Interviewer: The target is a ribosomal protein eL8/eL30/eS12/Gadd45 domain-containing protein from Eubacteriales.

Target sequence: MNEKERLLSFLGIARRAQKLSMGADAAQEAMQKGKTKLLLLASDLSERSERSARAAAQAASTPVLPAGVTMDEIAFSVGKRTGILAVNDSGFAGKLRAMLEEAAPAGMTEEVDSIDD

Starting nanobody: QVQLQESGGGLVQAGGSLRLSCAASGRTSMIFAMGWFRQAPGKEREFVAAIRWSSSSTKYVDSVKGRFTISRDNSKNTVYLEMNSLKPEDTAVYYCGATISGFTIGTSPEKYDYWGQGTQVTVSS

Predicted structure:
Amino acid sequence: MNEKERLLSFLGIARRAQKLSMGADAAQEAMQKGKTKLLLLASDLSERSERSARAAAQAASTPVLPAGVTMDEIAFSVGKRTGILAVNDSGFAGKLRAMLEEAAPAGMTEEVDSIDD
Amino acid sequence: QVQLQESGGGLVQAGGSLRLSCAASGRTSMIFAMGWFRQAPGKEREFVAAIRWSSSSTKYVDSVKGRFTISRDNSKNTVYLEMNSLKPEDTAVYYCGATISGFTIGTSPEKYDYWGQGTQVTVSS
Repeated sequence: MNEKERLLSFLGIARRAQKLSMGADAAQEAMQKGKTKLLLLASDLSERSERSARAAAQAASTPVLPAGVTMDEIAFSVGKRTGILAVNDSGFAGKLRAMLEEAAPAGMTEEVDSIDD
Repeated sequence: QVQLQESGGGLVQAGGSLRLSCAASGRTSMIFAMGWFRQAPGKEREFVAAIRWSSSSTKYVDSVKGRFTISRDNSKNTVYLEMNSLKPEDTAVYYCGATISGFTIGTSPEKYDYWGQGTQVTVSS
């Protein structure tokens, strides 16, 4: 299973656990209520929708990451075509962040340069 | 939607140094990673180095480790490749790539969604 398939499968798990708010309105409501731990944006989200979603996340102090997957790929995984997913659980958010922010451990770390040094 | 422009290529003696730049413009907020690839005549485009935008994680092909350093300046949407101890086998057209559709630093060209036009690096013996 490649990295994209792992991410999408995990989003499906998070949806079934009822830990996702899917779409702009649901995500904004969850962020305003302080439930959201991570906001994910589809790679093909419109620029206008992206700006609006990032503004809402900033107002709620919610971290935002590009998900690296399209709205169609999201639809296949979570059952709704959307470019905006609010992750409302710290455990799921932590694992998604690890998948999205860190290089693949085994294949990537052998060639990591210490740019932080 | 994303435009990439390489610069900094040229002719250099073996053992010399060059610094390549790749400036991204357009809708750069969804960039997941940027990287450098190179293509010598008659060969396929091969991975050189890449950097993840959010975590600064890097990856290098073994043949350049210790000699090349990739870095980024997010305020300028620019990635750099500092090339030291250059060898004739480093001679190639160097291409900058960006991906918005991956989750990890990819080493295959098909993982990258946008490409620059390339900059020639020639290392003479």

Designer: Every structure and binding outcome here is computed, and none is measured.

Interviewer: Numbering each chain sequentially, after R to G at position 27 in CDR1, does the nanobody bind more or less avidly?

Designer: Less avidly, the prediction suggests. R27 forms a salt bridge with target E50, lies against E47 and hydrogen-bonds to the backbone of L45 and S46. Glycine has no side chain to do this, which probably explains the loss, though the variant's placement is uncertain. The starting design remains the reference.

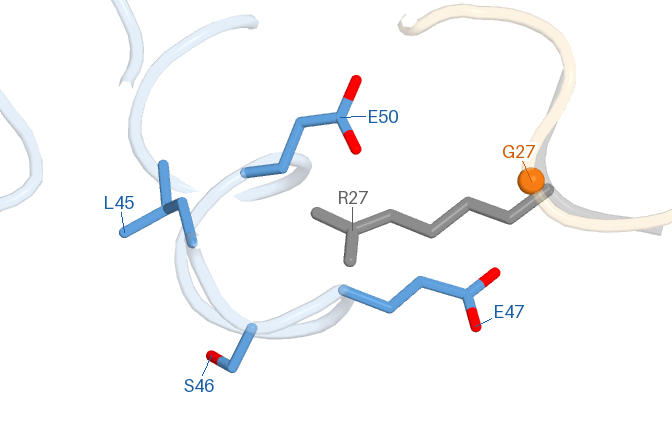
R to G at position 27, overlaid on the earlier pose, with the old side chain gray, the new residue orange and target L45, S46, E47 and E50 blue. The close-ups each come from a single predicted structure, whose polar contacts are dashed; a bond that most other predictions lack is treated as absent in the text.

Interviewer: G to E at position 102, in CDR3, would impair recognition. True?

Designer: True, predicted recognition is impaired. G102 just grazes target G68, and the glutamate variant cannot be placed reliably. There may be too little room for a charged side chain, so glycine stays.

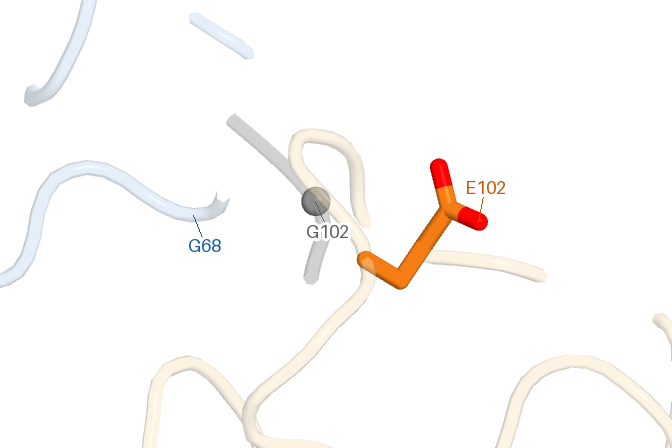
G to E at position 102, with target G68.

Interviewer: Does the nanobody bind better with F to M at position 32, in CDR1?

Designer: Yes, far better in the prediction. F32 rests against target L100, whereas M32 meets P66 and G68. The pose shifts, and binder F103 gains a backbone hydrogen bond to target E3. A flexible hydrophobic chain may let the loops settle better than a rigid ring does. This variant becomes the reference.

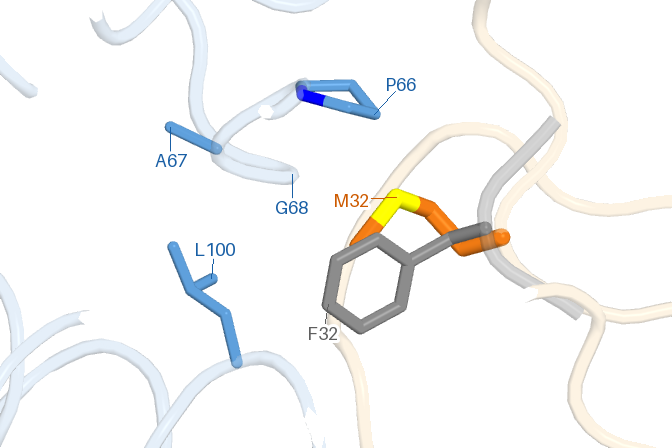
F to M at position 32, with target P66, A67, G68 and L100.

Interviewer: Will R to H at position 52, in CDR2, let it engage more strongly?

Designer: Yes, more strongly, as modelled. In the reference, R52 only skims target E101 and E102. H52 lies against E101 and hydrogen-bonds to the backbone of L100, so the compact polar ring seems a better fit. As the binder moves, its S101 also gains a hydrogen bond to target K4. H52 is carried forward.

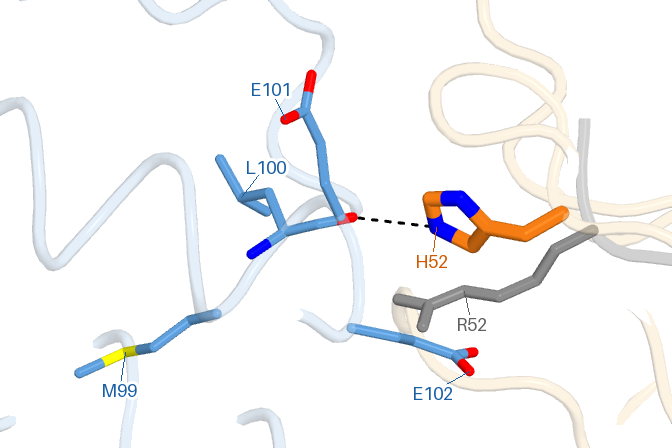
R to H at position 52, with target M99, L100, E101 and E102.

Interviewer: After S to F at position 54, also in CDR2, does it bind more or less avidly?

Designer: More avidly, by prediction. S54 hardly reaches target L100 and E101. In an adjusted pose, F54 sits against target L65 and P66, plausibly covering nonpolar surface that serine cannot. The substitution joins the reference.

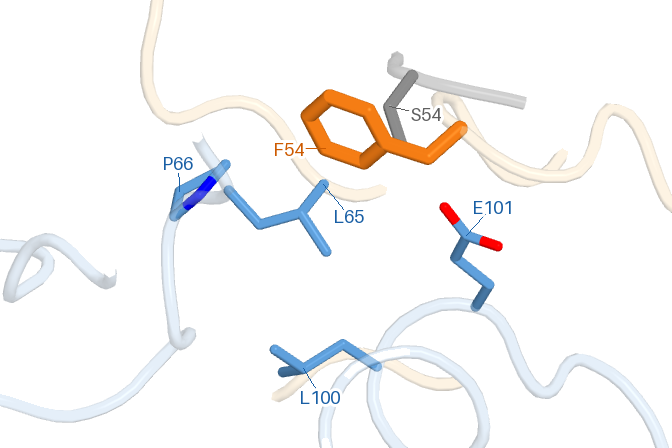
S to F at position 54, with target L65, P66, L100 and E101.

Interviewer: I to R at position 100, in CDR3, would impair recognition. True?

Designer: True, and the predicted loss is large. I100 brushes target S43 and G68, while arginine hydrogen-bonds to the S43 backbone. But the pose changes: binder H52 loses its hold on target L100 and E101, and binder S55 loses its bond to E101. Those losses probably outweigh the new bond. Isoleucine stays.

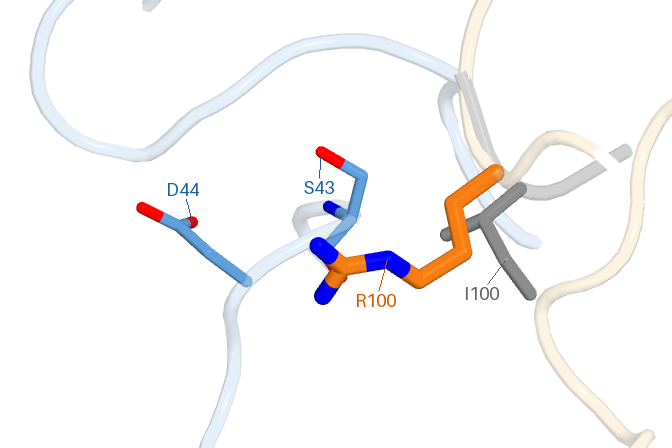
I to R at position 100, with target S43 and D44.

Interviewer: Does it bind better with F to L at position 103, in CDR3?

Designer: No, predicted binding is worse. F103 nestles among target E3, L7, M99 and L100, with a backbone hydrogen bond to E3. Leucine picks up target K4 but gives up M99 and that bond. Binder H52 and S55 also lose their bonds to the target backbone as the pose shifts. Leucine may be too small here, so F103 remains.

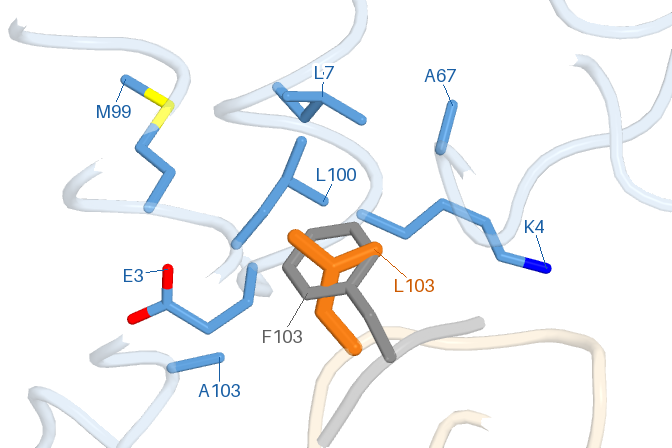
F to L at position 103, with target E3, K4, L7, M99 and L100.

Interviewer: Will S to E at position 29, in CDR1, let it engage more strongly?

Designer: No, it is expected to engage less strongly. S29 hydrogen-bonds to target E50. Glutamate gains a salt bridge with target R54 but brings its negative charge close to E50. Repulsion may drive the accompanying shift, which costs binder R27 its bond to target S46, and binder M30 its contact with target L41. Serine is kept.

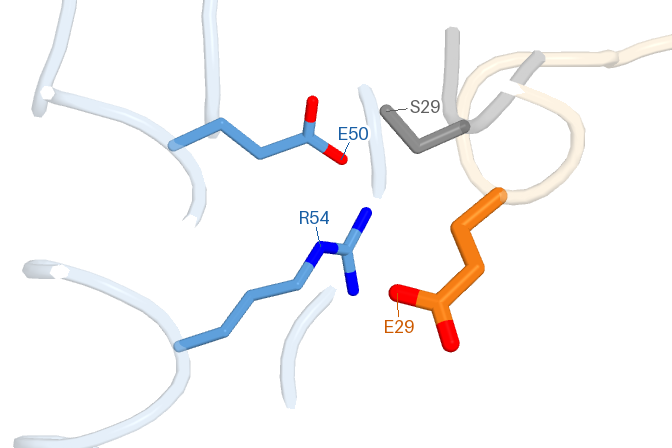
S to E at position 29, with target E50 and R54.

Interviewer: After S to G at position 55, in CDR2, does it bind more or less avidly?

Designer: Apparently neither; predicted binding looks unchanged. S55 touches target E101 and hydrogen-bonds to its backbone, while glycine scarcely reaches it. Binder M30 gains contact with target A42 in the shifted pose, which might compensate. The reference keeps S55.

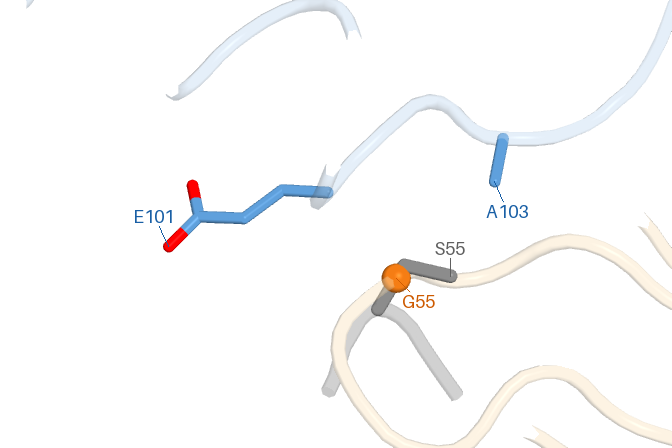
S to G at position 55, with target E101 and A103.

Interviewer: F to E at position 103 would impair recognition. True?

Designer: True, severely so in the prediction. Glutamate forms a hydrogen bond with target N2 and a salt bridge with K4, but abandons the ring's contacts with L7, M99 and L100. Binder H52 and S55 again lose their hydrogen bonds. Together with the leucine variant, this suggests a need for a large hydrophobic group. F103 stays.

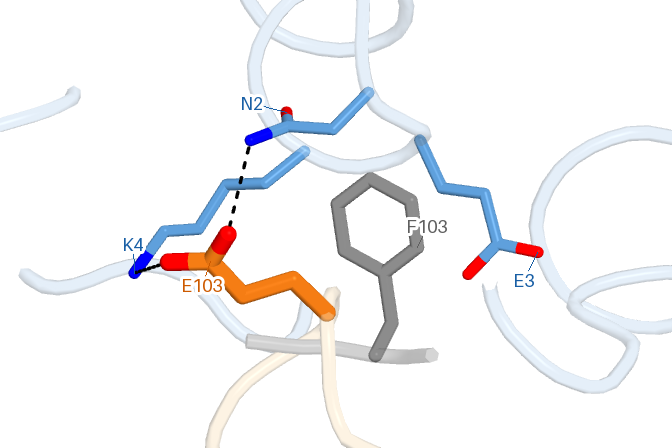
F to E at position 103, with the earlier binder overlaid on the new pose beside target N2, E3 and K4.

Interviewer: Does it bind better with K to E at position 111, in CDR3?

Designer: No, far worse, as computed. K111 only brushes target E3, and glutamate finds no stable partner. Yet the pose moves, breaking the backbone hydrogen bonds from binder F103 and T104 to target E3, and the bond from binder S101 to target K4. Reversing the charge near E3 may unsettle the loop. Lysine is retained.

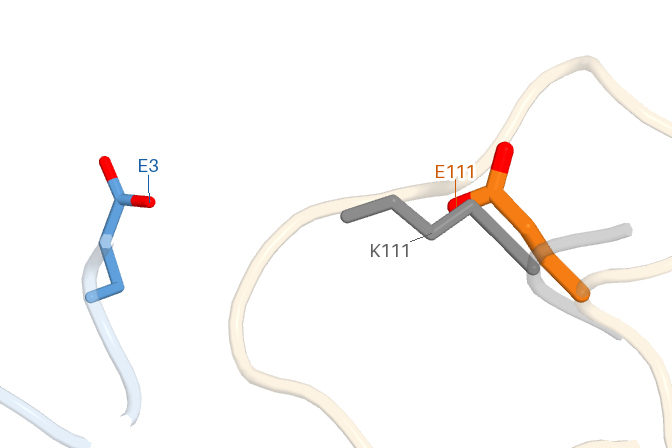
K to E at position 111, with target E3.

Interviewer: Will F to L at position 54 let it engage more strongly?

Designer: No, about as strongly, by prediction. Leucine keeps contact with target L65 and trades P66 for L100 and E101 as the pose adjusts. A sizeable hydrophobic side chain seems sufficient, aromatic or otherwise. The reference keeps F54.

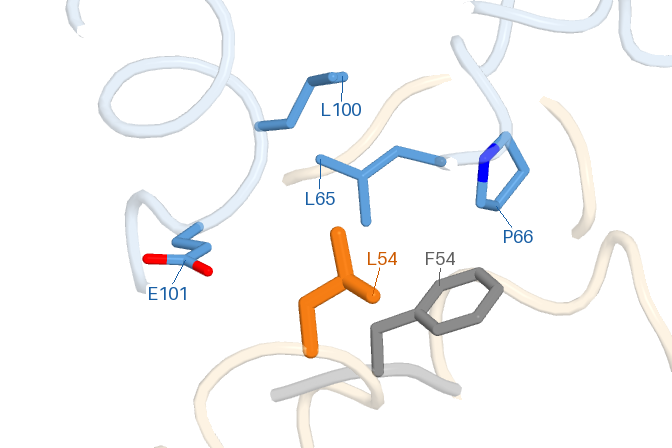
F to L at position 54, with target L65, P66, L100 and E101.

Interviewer: After M to N at position 30, in CDR1, does it bind more or less avidly?

Designer: Much less avidly, the prediction indicates. M30 lies against target L41, E50 and P66. Asparagine instead touches target S43 and hydrogen-bonds to its backbone in a shifted pose. That polar contact apparently cannot replace methionine's nonpolar reach, so M30 stays.

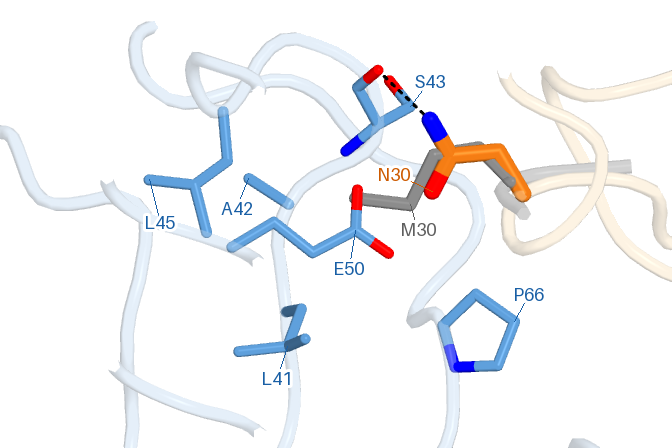
M to N at position 30, with target L41, S43, E50 and P66.

Interviewer: S to T at position 57, in CDR2, would impair recognition. True?

Designer: Not true; predicted recognition stays steady. S57 has no consistent partner, whereas threonine touches target A103. Binder T104 also reaches A103, and binder K111 forms a salt bridge with target E3. The contacts do not explain why these gains bring no benefit. The reference is unchanged.

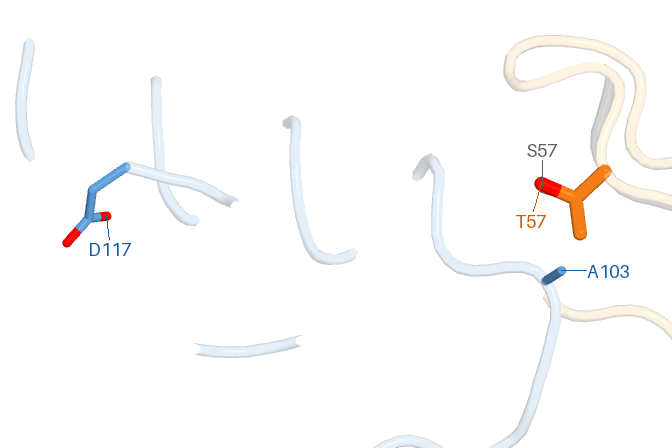
S to T at position 57, with target A103 and D117.

Interviewer: Does it bind better with S to T at position 101, in CDR3?

Designer: No, modelled binding is worse. S101 hydrogen-bonds to target K4, while threonine merely grazes K4, S43 and G68. Its extra methyl may disturb the fit. The shifted pose adds a bond from binder S57 to target E102, apparently without making up the loss. S101 stays.

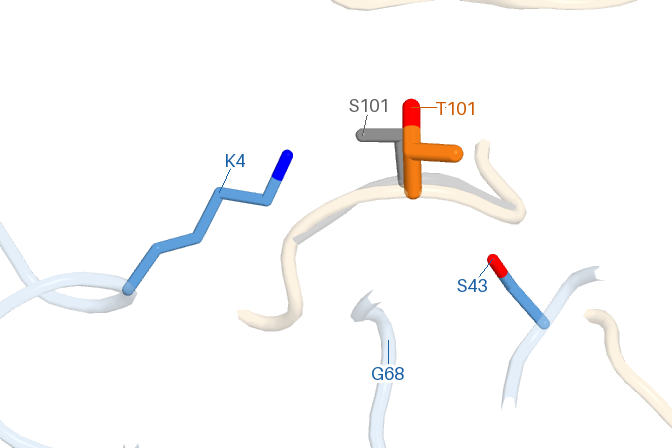
S to T at position 101, with target K4, S43 and G68.

Interviewer: Which design comes out best overall?

Designer: The one combining F to M at position 32, R to H at position 52 and S to F at position 54. It is predicted to bind far better than the start, with a confidently modelled interface.

Its sequence: QVQLQESGGGLVQAGGSLRLSCAASGRTSMIMAMGWFRQAPGKEREFVAAIHWFSSSTKYVDSVKGRFTISRDNSKNTVYLEMNSLKPEDTAVYYCGATISGFTIGTSPEKYDYWGQGTQVTVSS

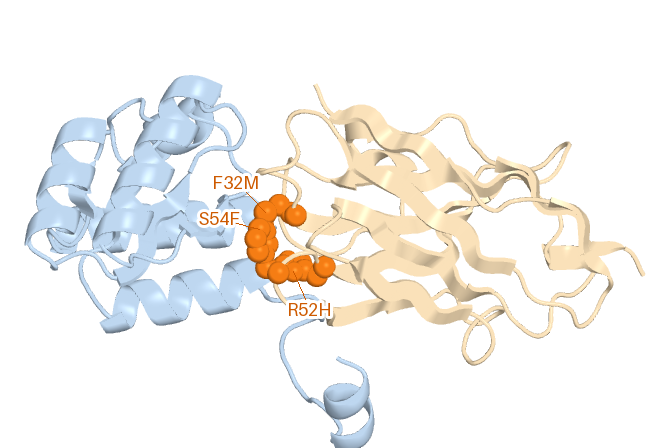
The final complex, with the target pale blue, the binder pale orange and side chains that differ from the start as orange spheres.

Interviewer: What does this target want from a binder?

Designer: In CDR1, the predictions favor arginine at 27 and serine at 29 facing target E50, with methionines at 30 and 32 around target P66. In CDR2, they favor histidine at 52 against target L100 and E101, and phenylalanine or leucine at 54 beside target L65. Positions 55 and 57 tolerate the small changes tried.

In CDR3, they favor serine at 101 for target K4, glycine at 102, whose backbone bonds to that of target G68 in the final design, and phenylalanine at 103 against target L7, M99 and L100. Binder T104 bonds to target E3, with binder K111 nearby.

They argue against glutamate at binder positions 29, 102, 103 and 111, arginine at 100, and trading hydrophobic contact at 30 or 103 for a new polar bond.